# Engineering a nanobody against an AraC family regulator

The target is an AraC family transcriptional regulator from Caballeronia insecticola.

Target sequence, possibly a single domain of the protein: MASFTTFTQRPSINDMRLSIFALDGVFDTGLTALLDTFATANELAALQGFDAAPVEVNLVGVRRRVRTALGFSAMVEPLSAVRQPDWVVVPARHAN

Starting nanobody, numbered sequentially along its chain: QVQLQESGGGLVQAGGSLRLSCAASGSTSNIFLRGWYRQAPGKEREFVAAILSSGTINYADSVKGRFTISRDNAKNTVYLQMNSLKPEDTAVYYCAVYKYGGGLKAYWGQGTQVTVSS

Every structure and binding outcome described here is a computational prediction, not a measurement.

## The CDR loops along the target's helix and strand

Variant 1 makes the changes L33I/G103H/L104I in the starting nanobody. Binder L33 grazes target A46 and P54, G103 grazes target L35, V57 and L59, and L104 rests on target V57, their backbones joined by a hydrogen bond. The calculation disfavors the variant, so the starting design remains the current lead. No reliable binding geometry emerges, and the effects of the three changes cannot be separated.

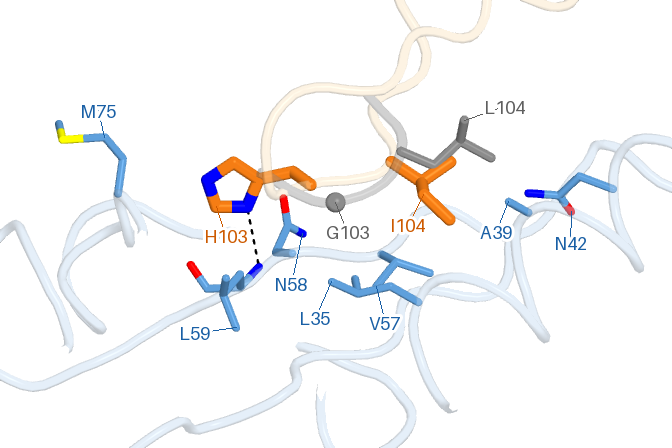
L104I and G103H near target L35, V57 and L59, with old side chains in gray, new ones in orange and target residues in blue. Throughout, dashed lines are the polar contacts of just the one model drawn; only those that persist from model to model count as bonds in the text.

Variant 2, F32R/L33G/L52M, alters CDR1 and CDR2. Binder F32 lies against target N42 and E43, L52 covers target A46 and L47, and L33 lightly touches target A46 and P54. Predicted affinity is far lower, and the nanobody cannot be placed with confidence. Removing the ring and trimming its neighbor to glycine may leave too little nonpolar surface against the target helix.

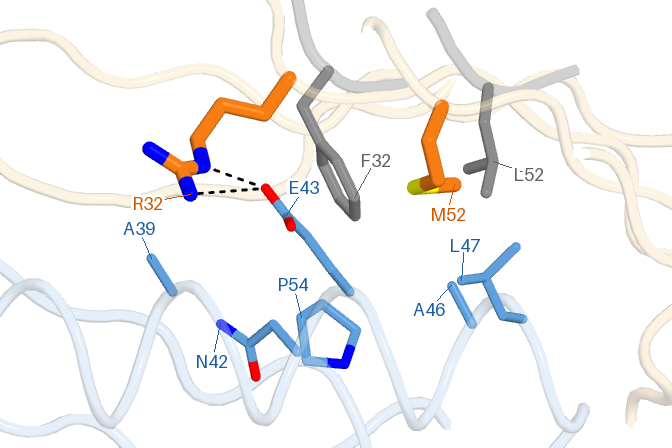
F32R and L52M beside target N42, E43, A46 and L47.

Variant 3 isolates G103H, replacing the CDR3 glycine that skims target L35, V57 and L59. It is disfavored by the calculation. There is no dependable pose to inspect, but the starting loop may need glycine's flexibility or lack room for a ring.

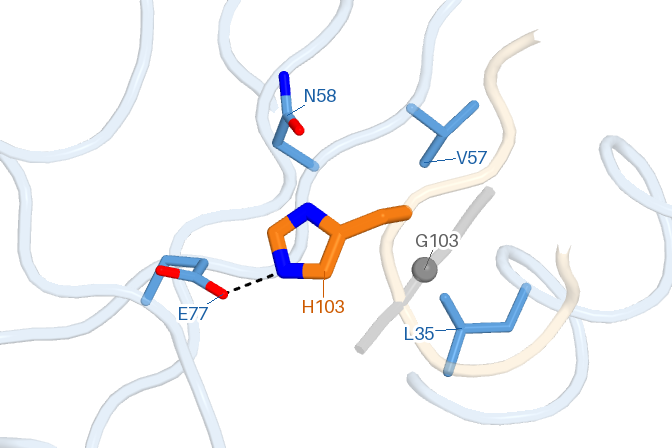
G103H with target L35, V57, N58 and E77.

In variant 4, Y98R replaces a CDR3 tyrosine that lies against target P54 and hydrogen-bonds to its backbone. Predicted affinity falls sharply, with no trustworthy complex to examine. Aromatic rings fit well against proline, and a flexible, charged arginine is probably a poor substitute.

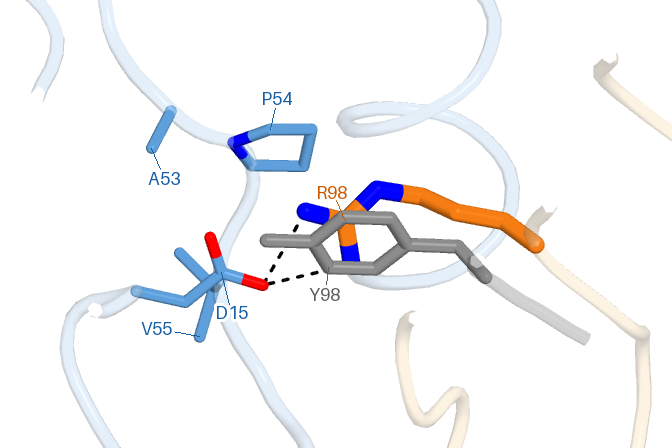
Y98R near target D15, A53, P54 and V55.

Variant 5, L33I/G103M/A106K, changes three binder residues with only glancing contacts: L33 with target A46 and P54, G103 with target L35, V57 and L59, and A106 with target E56. Its predicted affinity is lower, and its placement is uncertain. Any attraction between the lysine and target E56 is apparently not enough. As in variants 1 and 3, adding a side chain at 103 may disturb the starting loop.

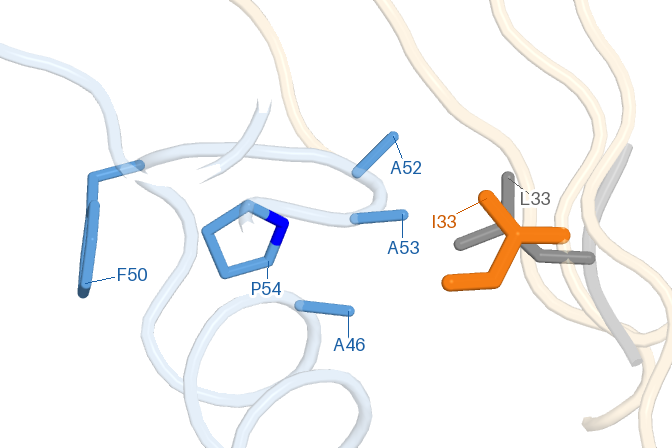
L33I among target A46, F50, A53 and P54.

Variant 6, L104V, shortens the binder side chain that rests on target V57. Predicted affinity is essentially unchanged, and the starting design is still the current lead. Valine keeps both the packing and the backbone hydrogen bond with V57, while binder F47 gains contact with target G49. Valine is well suited to extended backbones, which may explain why the pairing survives.

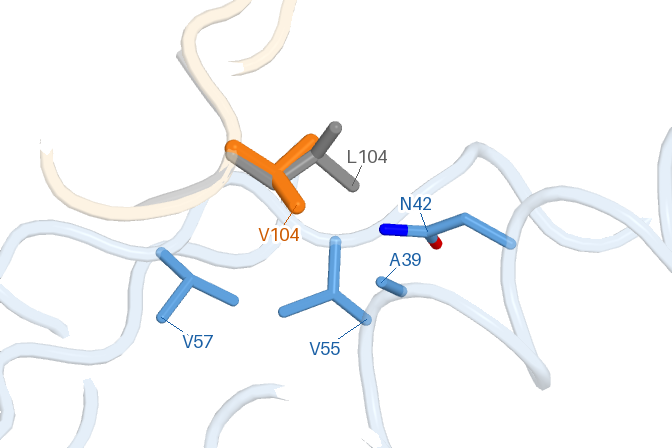
L104V facing target A39, N42, V55 and V57.

## The tip of CDR3 and its neighbors

Variant 7 combines G102W/G103H/A106S. Binder G102 makes a backbone hydrogen bond with target L59, G103 brushes target L35, V57 and L59, and A106 just reaches target E56. The calculation favors this variant, which becomes the current lead with all three changes.

The nanobody shifts on the target. In place of the glycine's hydrogen bond, W102 lies against a nonpolar patch of target L31, L35, L59 and A74. H103 contacts target N58 and L59 and hydrogen-bonds to the backbones of L59 and M75, while S106 hydrogen-bonds to target E56. Binder Y100 switches its hydrogen bond from target E43 to D36, Y37 leaves target A53, and K105 loses its bond to target N58.

Burying the large tryptophan ring plausibly helps, although no variant tests that change alone. Since G103H by itself is disfavored, its effect may depend on its neighbors.

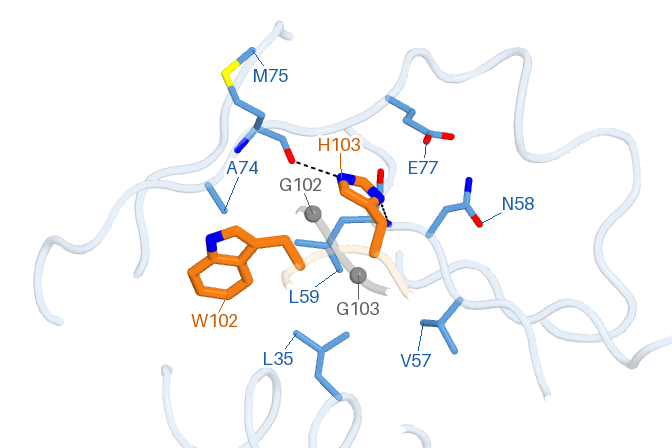
G102W and G103H with target L35, N58, L59, A74 and M75.

Variant 8 tests Y98R in this new background, where the binder tyrosine still rests on target P54. Predicted affinity is lower, so Y98 stays. Arginine keeps the proline contact and binder K105 regains its hydrogen bond to target N58, but S106 loses its bond to target E56. Both tests of arginine suggest that a positive charge is ill suited to this position.

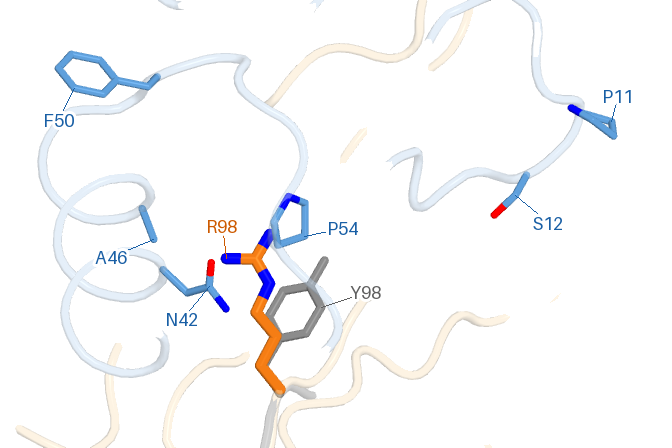
Y98R near target N42, F50 and P54.

Variant 9 is L104I alone. Binder L104 now contacts target F38, A39 and V57 and pairs with the V57 backbone. The calculation shows no real preference, and the current lead keeps leucine. Isoleucine reproduces the same contacts, consistent with its equal size and similar hydrophobicity.

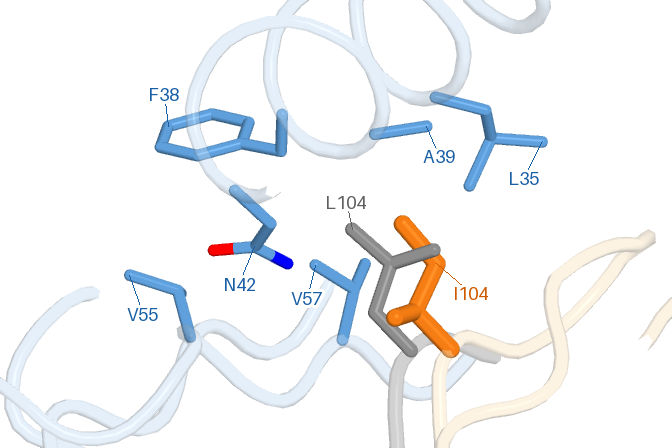
L104I beside target F38, A39 and V57.

Variant 10, L52F/Y98W/G101S, enlarges three binder residues. L52 sits on target L47, Y98 sits on target P54, and G101 grazes target L35. The variant is strongly disfavored by the calculation and yields no reliable pose. The larger rings may crowd the interface, or serine may restrict the loop, but the cause is unresolved.

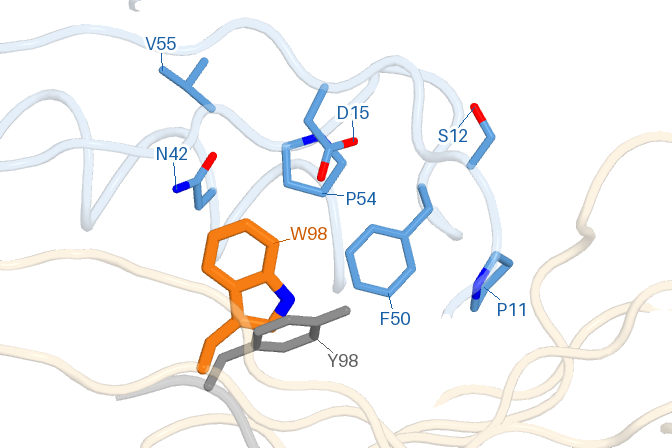
Y98W with target N42, F50, P54 and V55.

Variant 11 carries L33V/N58K/L104G. Binder L33 contacts target A46, binder N58 skims target A46, Q48 and G49, and L104 fits against target F38, A39 and V57. Predicted affinity is much lower, and no convincing complex forms in the model. Glycine at 104 would remove nonpolar packing and loosen the backbone paired with V57. That is a likely cost, though the other changes may contribute.

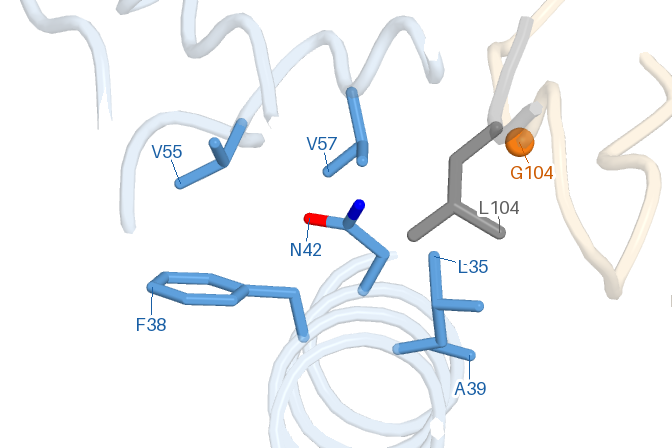
L104G opposite target F38, A39 and V57.

## Position 98 and the surrounding loops

Variant 12, Y98M, replaces the binder ring lying on target P54 with an unbranched side chain. Predicted affinity is higher, and M98 joins the current lead. Methionine retains P54 and also reaches target N42, while binder F32 gains contact with target A39 and L33 with target N42. Methionine is flexible like arginine but uncharged, so it probably fits this space while letting CDR1 settle against the helix.

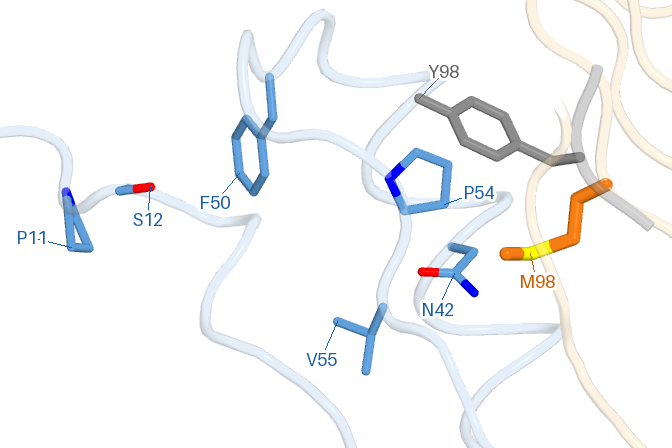
Y98M among target N42, F50 and P54.

Variant 13 introduces F32H/W102Y/K105N. Binder F32 touches target A39 and E43, W102 covers target L31, L59 and A74, and K105 forms a salt bridge with target E77. The calculation disfavors it by a wide margin and gives no dependable geometry. Both rings become smaller and more polar, and the charge needed for the salt bridge disappears, so several losses may add together.

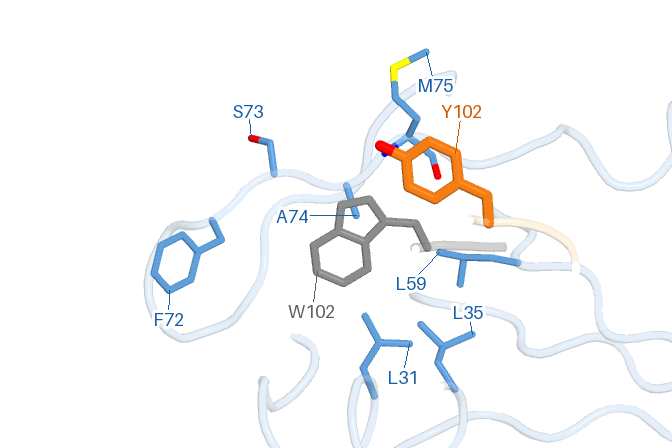
W102Y near target L31, L35, L59 and A74.

Variant 14 is L52I/M98Y/L104F. In the current lead, L52 meets target E43 and L47, M98 meets target N42 and P54, and L104 meets target F38, A39 and V57. Predicted affinity is far lower.

The pose shifts, and F104 keeps its hold on target V57 but contacts N42 and P54 instead of F38 and A39. I52 retains only target L47 and Y98 only target P54, and the CDR1 contacts that arrived with methionine vanish. New contacts, including binder W108 with target I13, do not compensate. Phenylalanine may be too bulky for the space between helix and strand, and reversing Y98M probably adds to the cost.

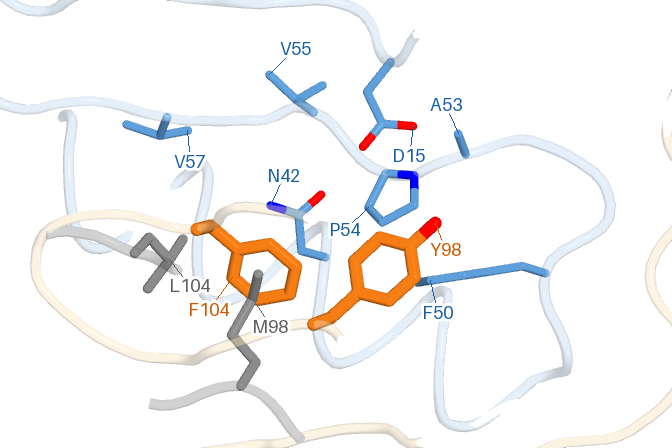
L104F and M98Y with target N42, P54 and V57.

In variant 15 the changes are F32W/L33M/S106F. Binder F32 rests on target A39 and E43, L33 rests on target N42, and S106 hydrogen-bonds to target E56 through both side chain and backbone. This combination is disfavored by the calculation.

The nanobody moves, placing W32 on target N42, E43 and A46, M33 on target F50, and F106 on target P54. The bonds to E56 are gone, and CDR2 loses contacts with target E43 and L47. The added nonpolar bulk seems a poor trade for those interactions.

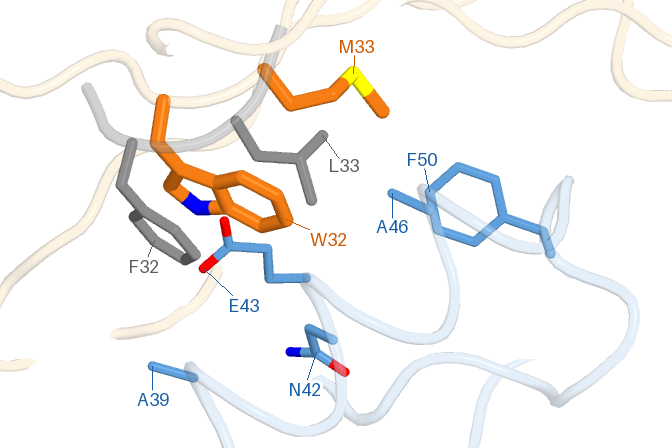
F32W and L33M beside target N42, E43, A46 and F50.

## The face against the target helix

Variant 16 returns to L104I, now with M98 present. The binder leucine contacts target F38, A39 and V57 and pairs with the V57 backbone. The change is favored by the calculation and enters the current lead.

Isoleucine keeps A39, V57 and the backbone bond, and exchanges target F38 for L35. Binder F32 gains contact with target N42, Y100 with target L35, and H103 with target E77. The same change is neutral in variant 9, where the only difference is tyrosine at 98. Methionine therefore appears to allow a fit in which isoleucine's branching becomes useful.

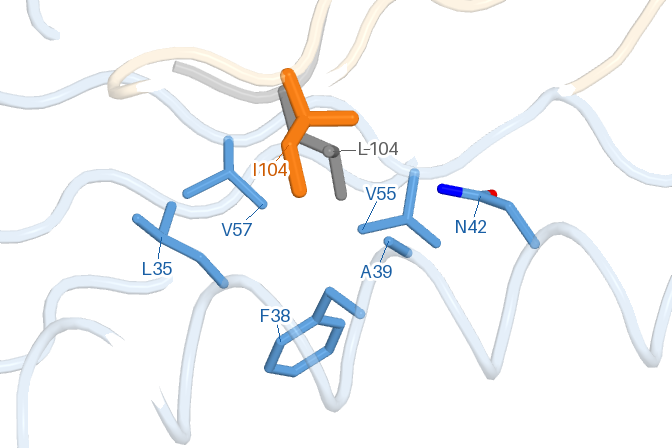
L104I among target L35, F38, A39 and V57.

Variant 17 makes the changes L33I/Y100K/K105H. Binder L33 touches target N42 and A46, Y100 lies along target L35, D36 and A39 with a hydrogen bond to D36, and K105 forms the salt bridge with target E77. Predicted affinity is higher, and all three changes pass into the current lead.

I33 adds target E43 to its contacts, K100 keeps only target A39, and H105 gives up the salt bridge for a hydrogen bond to target N58. Binder framework residues Y37 and F47 both reach target F50. Elsewhere, F47 loses its backbone bond to target D51, H103 its contact with target N58, and I104 its contact with target L35. Better packing around the helix and F50 may outweigh these losses, but the contacts neither fully explain the gain nor single out one change.

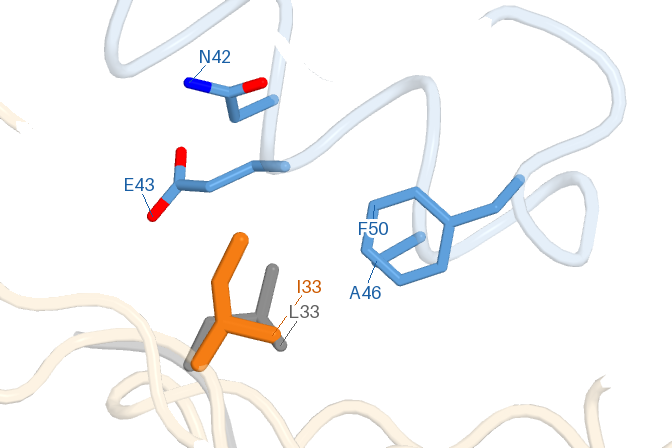
L33I facing target N42, E43, A46 and F50.

Variant 18, F32N/T56S/W102L, makes three binder side chains smaller. F32 spans target A39, N42 and E43, T56 touches target L47, and W102 covers target L31, L35, L59 and A74. The calculation strongly disfavors the variant.

N32 contacts only target E43, to which it hydrogen-bonds, S56 keeps target L47, and L102 no longer reaches target L31 or L35. Binder K100 gains a salt bridge with target E43. The new polar interactions probably cannot replace the broad surfaces that the two rings bury.

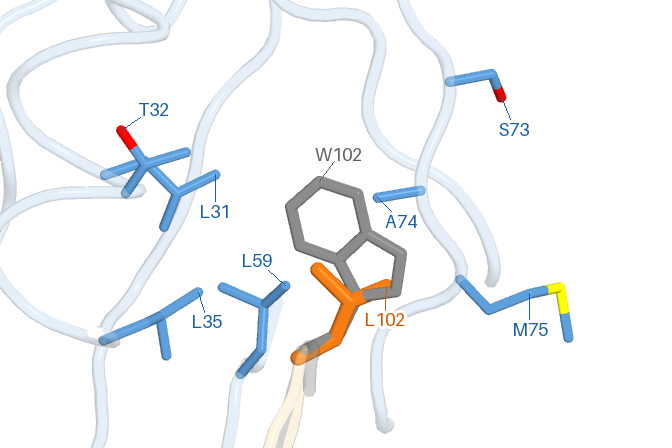
W102L with target L31, L35, L59 and A74.

Variant 19, I33V, removes a methyl group from the binder residue that contacts target N42, E43 and A46. Predicted affinity stays about level, and the current lead keeps isoleucine. Valine touches only E43, which suggests that the extra reach to N42 and A46 contributes little.

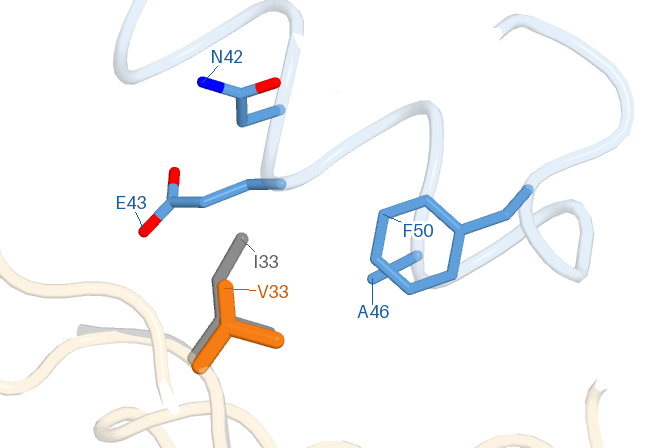
I33V near target N42, E43, A46 and F50.

## The whole interface

The best design overall is variant 17, which differs from the start by L33I/Y98M/Y100K/G102W/G103H/I104 in place of L104/K105H/A106S. Its predicted affinity is far higher than that of the starting nanobody, and its interface is modelled with confidence.

Final sequence: QVQLQESGGGLVQAGGSLRLSCAASGSTSNIFIRGWYRQAPGKEREFVAAILSSGTINYADSVKGRFTISRDNAKNTVYLQMNSLKPEDTAVYYCAVMKKGWHIHSYWGQGTQVTVSS

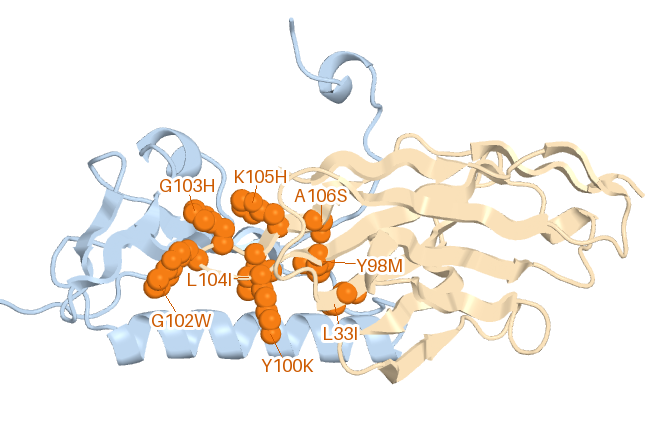
The final complex, with the target in pale blue, the binder in pale orange and side chains that differ from the start as orange spheres.

## What this target wants from a binder

The predictions favor a CDR3 that runs along the target strand from E56 to L59 and fills the nonpolar space beside it. Tryptophan at binder position 102 covers target L31, L35, L59 and A74. Position 104 pairs with the backbone of target V57 and suits a medium-sized aliphatic residue, with isoleucine preferred once methionine at 98 spans target N42 and P54. Polar binder residues complete this edge: H103 bonds to the target backbone at L59 and M75, H105 to target N58, and S106 to target E56.

Against the target helix from A39 to L47, the favored binder presents phenylalanine at 32, isoleucine or valine at 33, and leucine at 52. Its framework rings Y37 and F47 meet target F50.

The predictions disfavor arginine at binder position 98, and a large residue at 103 while 102 is still glycine. They also disfavor variants that shrink the side chains at 32 and 102 together or put glycine or phenylalanine at 104, though that evidence comes only from combined changes. Because neighboring positions influence one another, a change that is neutral or disfavored in one background can still belong to a favored design in another.